The target is a YbaB/EbfC DNA-binding family protein from Actinomycetaceae, possibly one domain of it, and the binder is a nanobody. All structures and binding changes described here come from computer prediction, not measurement.

Target sequence: MNPEETYSAIENLLNEWQSQAEQKAIDSQKLVDDIAQVEVVAESQDRCVRVVVDSNGALTDLTLSEDMYDYEPGELAGTILDLFTQARSDVADQVRDLTSAAWGADSPDVEATMRSYRSPNRG

Starting nanobody: EVQLQASGGGLVQAGGSLRLSCAASRSLDGIKEMGWYRQAPGKQRELVASIDDDGSTRYPDSVKGRFAISRDNAENTVYLQMNSLKPEDTAVYYCNTLNENNLLFWGQGTQVTVSS

This is the structural model for those sequences.
């Protein structure tokens, strides 16, 4: 291979590596932004209790209707906790979907990310 | 992905009225609910009004009777009519959508300021 062919081959390889690194950074920031936007709602069948959970698993809103007065206090508390648990499971599912789409379902980075979430209800 | 544009905020004196608009960038197919939330300084974000695809509405007691949500499917727009405004209604107001998978998507906020 003559010097001009060698230089061109090296230049092309360096350009390809730079392009790959730039695209990975863009894709990573998009993933972080997409995860940060995840919020889910869980609502009781009678629509009396509604919870909103963010991407960190935090309860960010709790809405109770006037029908709450028809509940025993322990029943209402249990309903709220069940909905919160359901919503956190849904957040975990969304994060898994986003990371799997970005990195591939078999990526160890997906599994590592999911360790930070509580065990989702699969069933 | 639906893009949401909220508008209509501003400065108004107590007892006054404002009408907020939230326009969606595309058809609301697959969107089961649209709504308005607000967040005042130092407070948590709270639901103000919502309307589902059947036209059913929901309001917290703090605004019931004073605020009215409506939906125009042909224009892909939801409105919030706010009457008898009080200084405690001062907040940034956000519109949102809830899709079939119970995911919330938010628009940019619009400031409402009610002077005493």
């Amino acid at each position: 291979m003559n010097p001009e062919e060698t230089y061109s081959a090296i230049e092309n390889l360096l350009n390809e590596w730079q392009s790959q690194a730039e695209q990975k950074a863009i894709d990573s920031q998009k993933l972080v932004d997409d995860i940060a936007q995840v919020e889910v709602v869980a609502e009781s069948q009678d629509r009396c209790v509604r919870v909103v959970v963010d991407s960190n698993g935090a309860l960010t809103d709790l809405t109770l209707s006037e029908d709450m007065y028809d509940y025993e206090p322990g029943e209402l508390a249990g309903t709220i906790l069940d909905l919160f648990t359901q919503a956190r499971s849904d957040v975990a599912d969304q994060v898994r979907d986003l990371t799997s789409a970005a990195w591939g379902a078999d990526s160890p980075d997906v599994e590592a990310t999911m360790r930070s979430y509580r065990s989702p209800n699969r069933g | 992905e639906v893009q949401l544009q909220a508008s209509g905020g501003g400065l108004v004196q107590a007892g006054g009225s404002l009408r907020l608009s939230c326009a969606a960038s595309r058809s609301l197919d697959g969107i089961k609910e649209m709504g308005w939330y607000r967040q005042a300084p130092g407070k948590q974000r709270e639901l103000v009004a919502s309307i589902d695809d059947d036209g059913s509405t929901r309001y917290p007691d703090s605004v019931k009777g004073r605020f009215a949500i409506s939906r125009d499917n042909a224009e892909n727009t939801v409105y919030l009519q706010m009457n008898s405004l009080k200084p405690e209604d001062t907040a940034v107001y956000y519109c949102n959508t809830l899709n079939e998978n119970n995911l919330l998507f938010w628009g940019q906020g619009t400031q409402v300021t009610v002077s005493s």

Residues are numbered sequentially along each chain, not by an antibody scheme. The starting design lays CDR3 along a target strand, where binder N102 and L104 form backbone hydrogen bonds with target V41 and E39, respectively. Binder L98 and L104 rest against V41, L103 meets Q94 on a target helix, and framework W106 hydrogen-bonds to E39. Nearby, binder E33 and D52 form salt bridges with target R50 and R47, respectively, while binder R58 sits close to both positive charges.

Every mutation is in the binder, and each variant is compared with the parent, the best design so far.

What happens with S56->N + L103->Q + L104->R?

Result: The combination is predicted to impair binding, and the model cannot place it reliably. S56 in CDR2 has no steady contact to lose, but the two CDR3 leucines pack against target Q94, E39 and V41. Making both polar may weaken that packing, though no single mutation can be blamed.

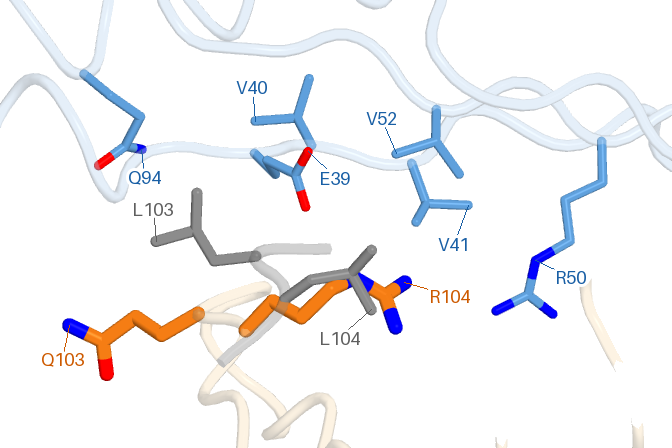
L103->Q + L104->R overlaid on the parent's pose near target E39, V41 and Q94, with old side chains gray, new ones orange and target residues blue. Here and below, any dashes link polar atoms that lie close in one sampled model; the discussion ignores those that don't recur across predictions.

How does R58->A + N102->T + L103->W fare?

Result: Predicted binding weakens, with no dependable pose. Alanine removes a CDR2 charge near target R47 and R50, while CDR3 takes on a branched residue at its backbone link to V41 and a bulky ring beside Q94. Their effects cannot be separated.

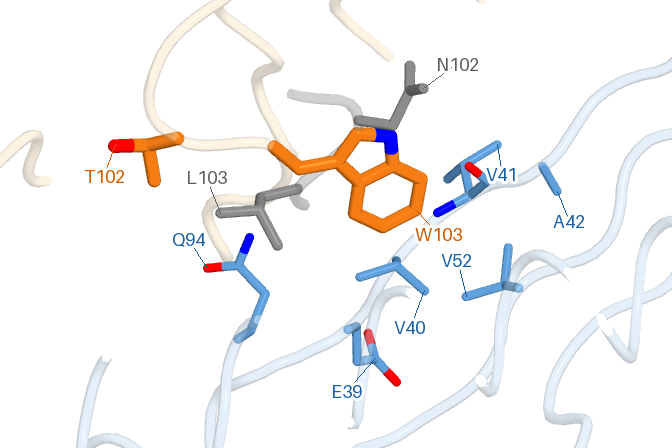
L103->W + N102->T overlaid on the parent's pose near target V41 and Q94.

What about M34->A + R58->Y + L103->V?

Result: This too is predicted to impair binding, and its placement is uncertain. M34 in CDR1 has no regular target contact, so shrinking it might act through the nanobody's own fold. Valine also offers target Q94 a shorter side chain, and tyrosine removes the charge at 58.

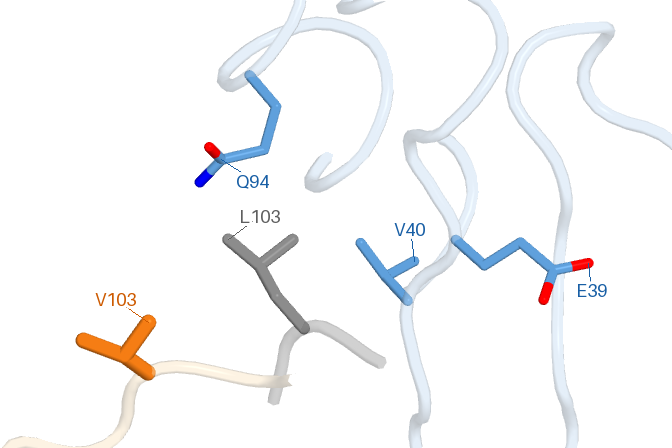
L103->V overlaid on the parent's pose near target E39, V40 and Q94.

What does L98->V do alone?

Result: The model expects weaker binding and settles on no clear arrangement. In the parent, this CDR3 leucine packs against target V41. Valine is one carbon shorter and may give too little contact in these surroundings.

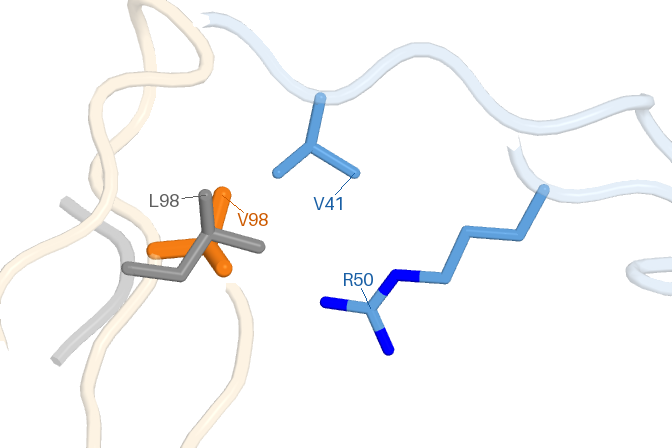
L98->V beside target V41 and R50.

How does the interface respond to R58->H?

Result: Binding is predicted to suffer, and the pose becomes unreliable. A mostly neutral histidine should ease repulsion from target R47 and R50, so the parent's contacts do not explain the loss. Nearby like charges are not sufficient evidence that a residue is harmful.

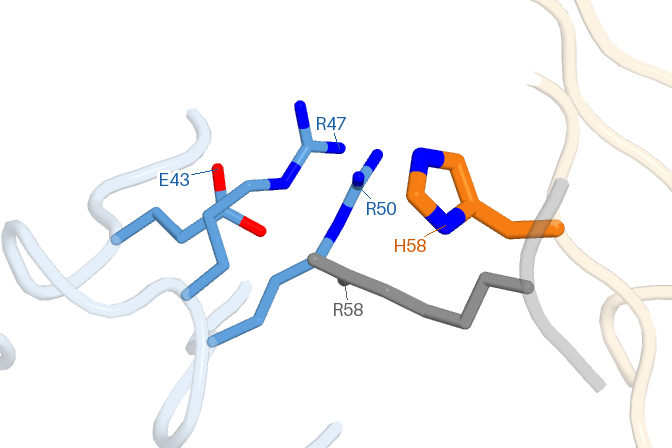
R58->H beside target E43, R47 and R50.

What follows from N102->W in CDR3?

Result: Predicted binding is essentially unchanged. Tryptophan keeps the backbone hydrogen bond to target V41 and adds packing against V41 and E43. The ring fits, but its extra contact brings no net gain, and the parent stays.

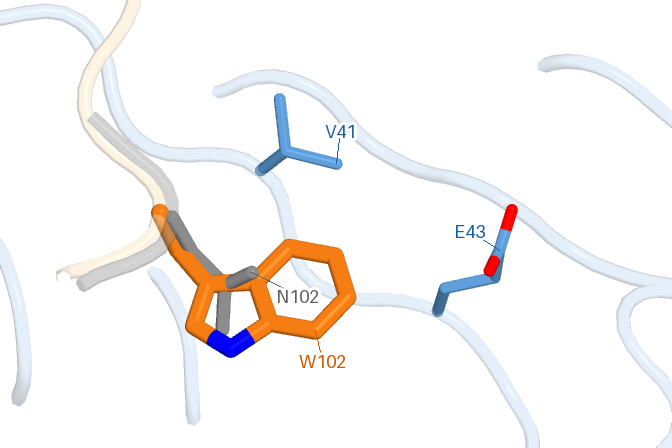
N102->W beside target V41 and E43.

What is the effect of D54->G in CDR2?

Result: The mutation is predicted to impair binding, leaving no trustworthy pose. D54 makes no consistent target contact in the parent, so the cause is unclear. Glycine may loosen the loop, or the lost negative charge may matter near the target's arginines.

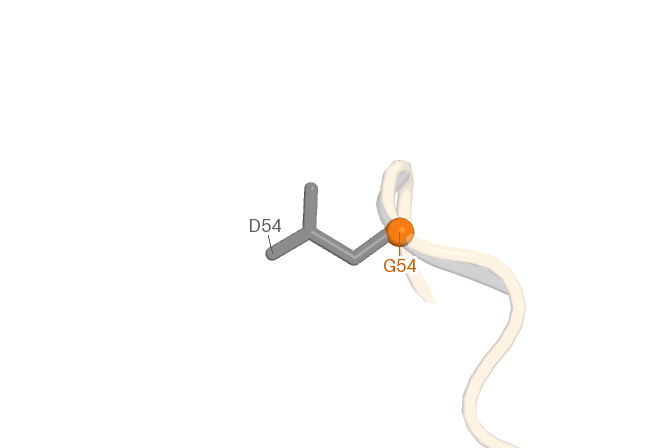
D54->G overlaid on the parent's pose, with no target residue close enough to draw.

What happens when CDR3 takes L98->V + N101->K + L104->R?

Result: The trio is predicted to improve binding greatly and becomes the parent. Binder V98 still packs against target V41. K101 forms a salt bridge with target D97, where asparagine had no steady contact. R104 keeps leucine's backbone bond and packing and adds a salt bridge to target E39, despite lying near R50. Elsewhere, binder N102 gains a hydrogen bond to D90, and binder D52 packs against R47.

Arginine plausibly suits this spot because its long stem can cover valine while its tip pairs with glutamate. No mutation earns sole credit, however. L98->V loses on its own and L104->R appears in an earlier losing set, so context matters.

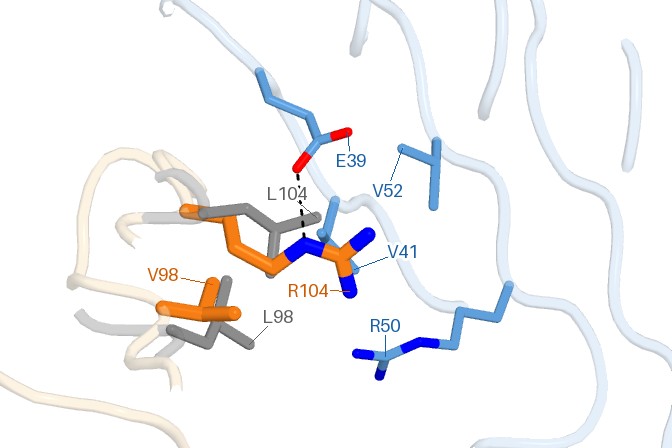
L104->R + L98->V beside target E39, V41, R50 and V52.

On this parent, what does K101->R do?

Result: The prediction holds level, and lysine stays. Arginine makes the same salt bridge with target D97, suggesting that either positive side chain serves. Binder E1 also comes near the like charge of target D34.

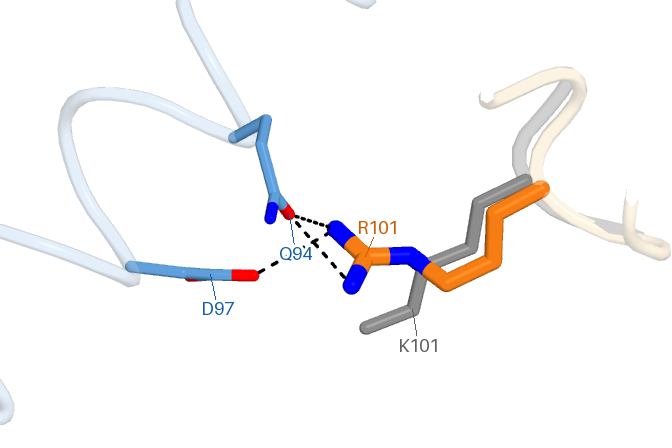
K101->R beside target Q94 and D97.

How does N102->I fare?

Result: It is predicted to impair binding severely, and no reliable pose emerges. Binder N102 now bonds to target V41 through its backbone and also to D90. Isoleucine has no polar side chain to offer D90, and its branching may crowd the strand pairing.

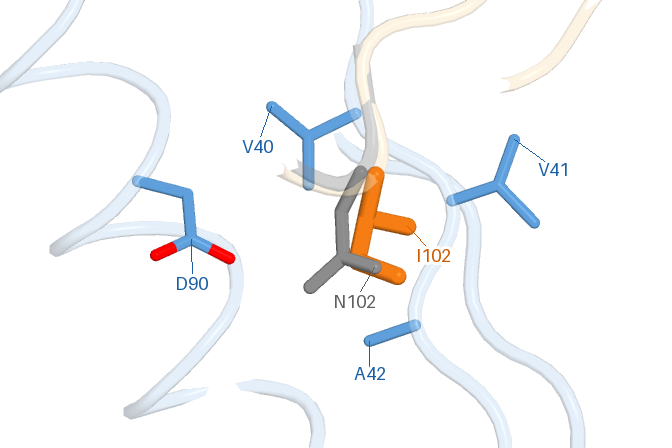
N102->I overlaid on the parent's pose near target V40, V41 and D90.

What comes of S56->D in CDR2?

Result: Predicted binding hardly moves, so serine stays. Both residues only graze target R47, and the added negative charge forms no salt bridge with it. Binder R104 also loses its packing against E39, with no evident overall cost.

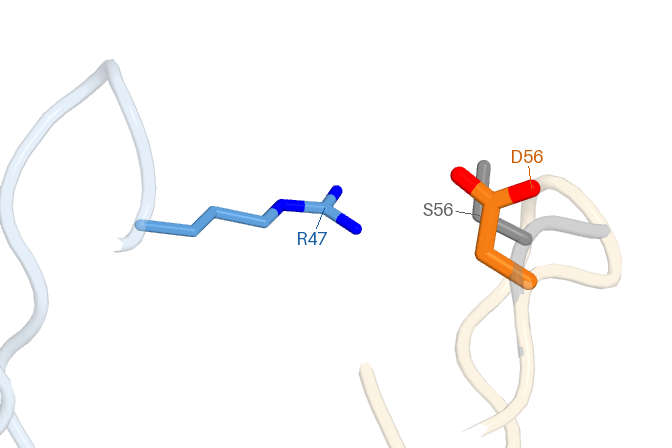
S56->D beside target R47.

What about R58->I + V98->T + L103->I?

Result: The model predicts a large loss of binding and cannot dock the variant convincingly. In this parent, binder R58 forms a salt bridge with target E43, which isoleucine cannot make. Threonine puts a hydroxyl at the hydrophobic contact with V41, and L103->I reshapes the contact with Q94. Any of these could contribute.

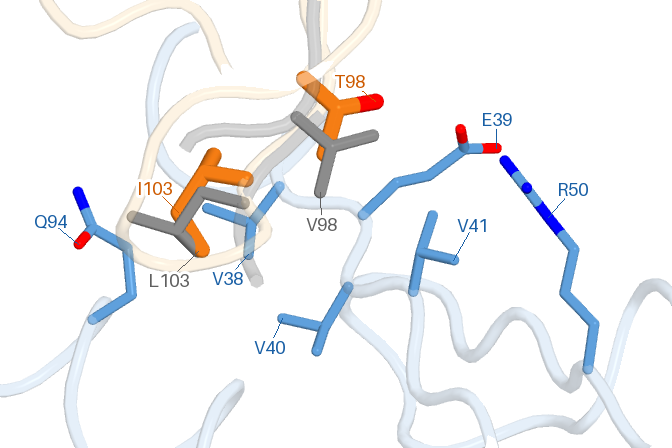
L103->I + V98->T beside target V40, V41 and Q94.

How does D52->K + V98->Y + N102->L turn out?

Result: These mutations are predicted to impair binding sharply, with no well-defined pose. Lysine reverses the charge that pairs with target R47, tyrosine brings a large ring to the V41 contact, and leucine has no side-chain donor for D90. Each is a plausible cost, but none is isolated.

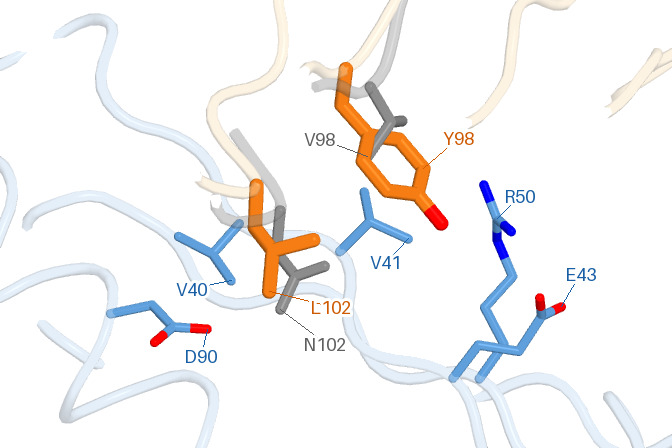
N102->L + V98->Y overlaid on the parent's pose near target V41, E43 and D90.

What does R104->K change?

Result: Lysine is predicted to impair binding. It retains the backbone bond to target E39 and packs against E39, V41 and now V52, but the E39 salt bridge disappears while the like charge of R50 stays close. Binder N102 also loses its bond to D90. Arginine's reach and broad charged tip appear to matter beyond charge alone.

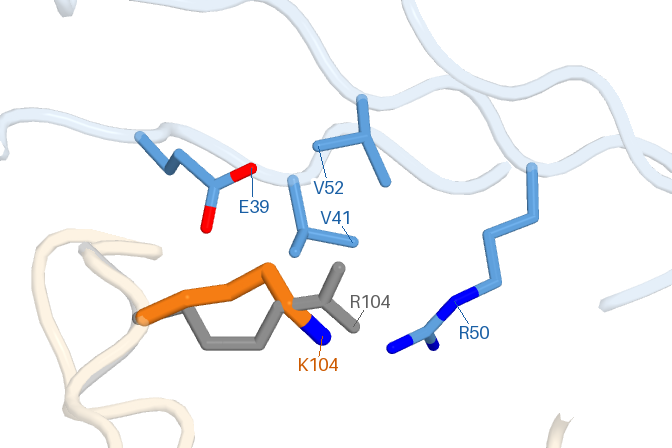
R104->K beside target E39, V41, R50 and V52.

And N102->F?

Result: Predicted binding falls steeply, and the pose is uncertain. Like isoleucine, phenylalanine cannot hydrogen-bond to target D90 through its side chain. Tryptophan is tolerated here in the starting design, which lacks that bond, so the cost may depend on the parent more than on size.

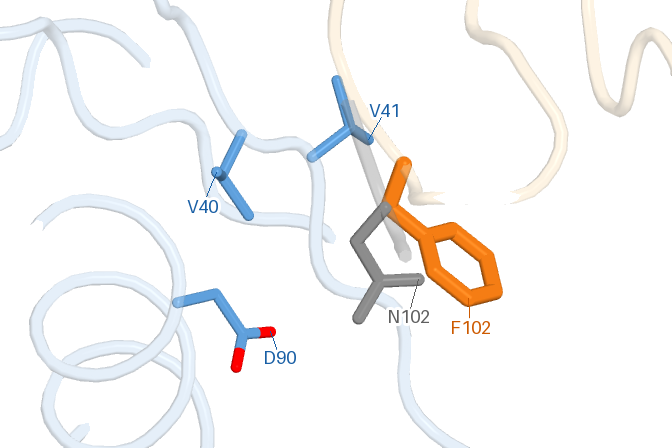
N102->F beside target V40, V41 and D90.

What is the outcome of D29->L + K101->N + L103->I?

Result: Binding is predicted to stay about the same, and the parent is retained. Position 29 in CDR1 makes no steady contact either way, and I103 still packs against target Q94. N101 gives up the D97 salt bridge and only brushes D90, while binder D53 gains a salt bridge with R47. The D97 bridge thus seems dispensable here, perhaps because the new one compensates.

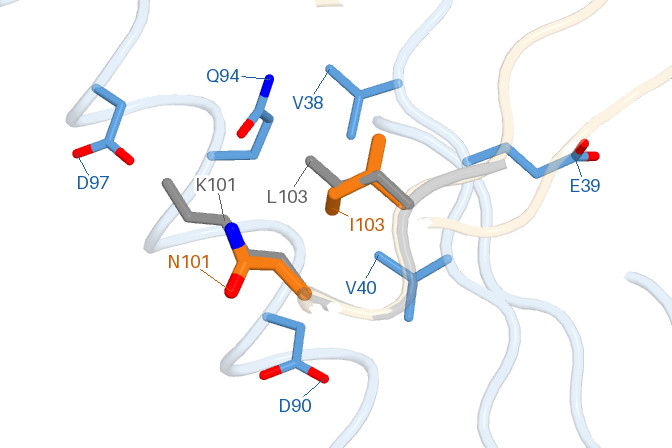
L103->I + K101->N beside target D90, Q94 and D97.

How does D52->Y in CDR2 play out?

Result: Tyrosine is predicted to improve binding and is carried forward. It gives up aspartate's salt bridge with target R47 but still packs against that residue, and it both packs against and hydrogen-bonds to E43. Binder R58 loses its own bridge to E43, N102 gains packing on V41, and E1 approaches the like-charged target D34. A ring with a hydroxyl seems to suit this mixed-charge patch by engaging both the acid and the base.

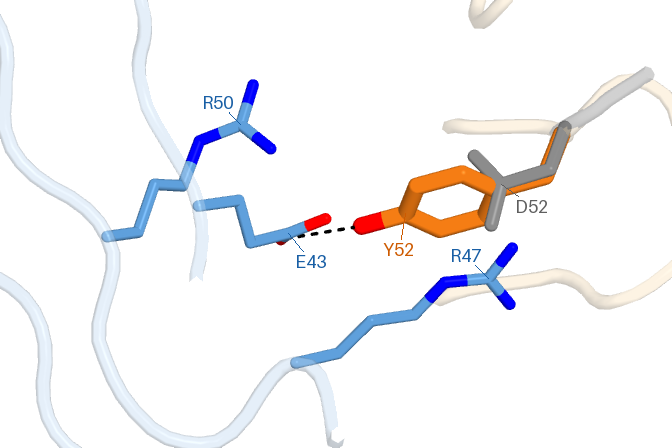
D52->Y beside target E43, R47 and R50.

What happens with Y52->L + N102->F + L103->V?

Result: The set is predicted to impair binding. Binder L52 keeps the packing against target R47 but loses both interactions with E43. F102 keeps its backbone bond to V41 but loses the packing there and the bond to D90, while V103 still meets Q94. The losses at 52 and 102 are the likelier causes, though they come together.

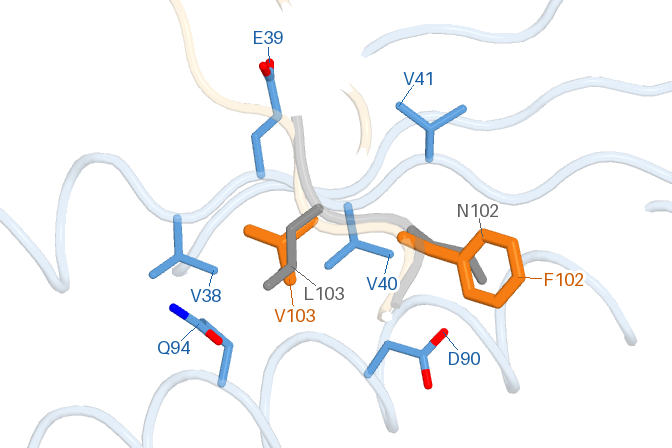
N102->F + L103->V beside target V41, D90 and Q94.

What does V98->L + L103->I + R104->L do?

Result: Predicted binding declines. Binder L98 and I103 maintain the packing against target V41 and Q94. L104 keeps the backbone bond and packs against E39 and V41, but has no salt bridge, and binder N102 loses its V41 packing and D90 bond. The parallel with R104->K points toward the missing arginine, without separating it from the other mutations.

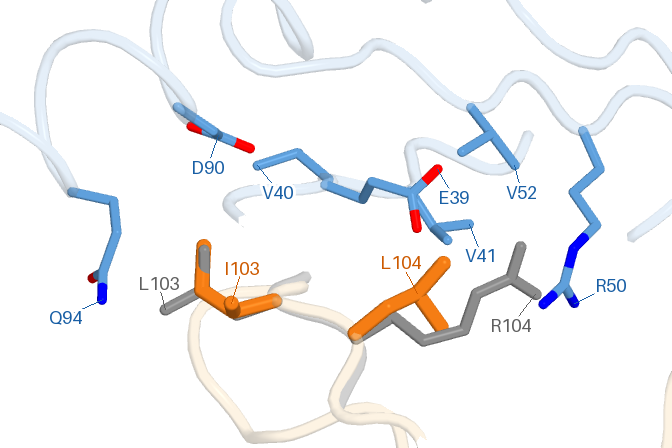
R104->L + L103->I beside target E39, V41, D90 and Q94.

The best design overall carries D52->Y + L98->V + N101->K + L104->R. Its interface is modelled with confidence, and it is predicted to bind far better than the starting nanobody.

Final nanobody: EVQLQASGGGLVQAGGSLRLSCAASRSLDGIKEMGWYRQAPGKQRELVASIYDDGSTRYPDSVKGRFAISRDNAENTVYLQMNSLKPEDTAVYYCNTVNEKNLRFWGQGTQVTVSS

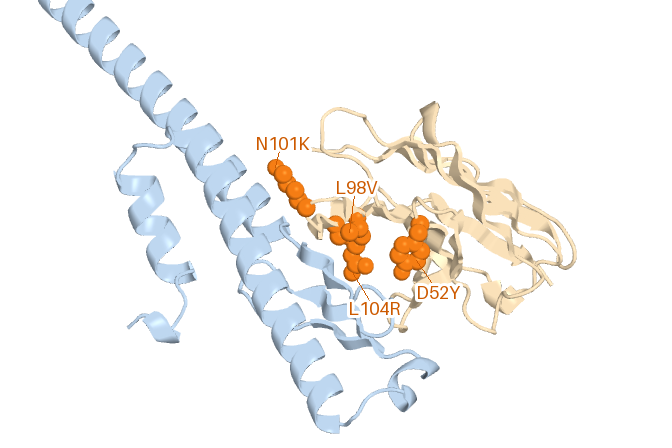
The whole final complex, with the target pale blue, the binder pale orange and side chains that differ from the start as orange spheres.

For this target, the predictions favor a CDR3 held against the strand at E39 and V41 by backbone hydrogen bonds from binder positions 104 and 102. Arginine is preferred at 104, where it covers V41 and pairs with E39, and asparagine at 102, where it also bonds to target D90. Binder 98 supplies a modest hydrophobic side chain for V41, with valine favored only alongside the other CDR3 mutations. Binder 103 needs similar character against Q94, either leucine or apparently isoleucine. Lysine or arginine at 101 can reach target D97, though that contact looks less essential.

At the target's charged patch, the predictions favor tyrosine at binder 52, spanning E43 and R47. In the final model, binder D54 and S56 also engage R47, E33 pairs with R50, and framework W106 bonds to E39.

They argue against isoleucine or phenylalanine at 102 once the D90 bond is present, lysine at 104 and glycine at 54. Replacing binder R58 also calls for caution: despite its proximity to target R50, every variant without it is predicted to bind less well than its parent.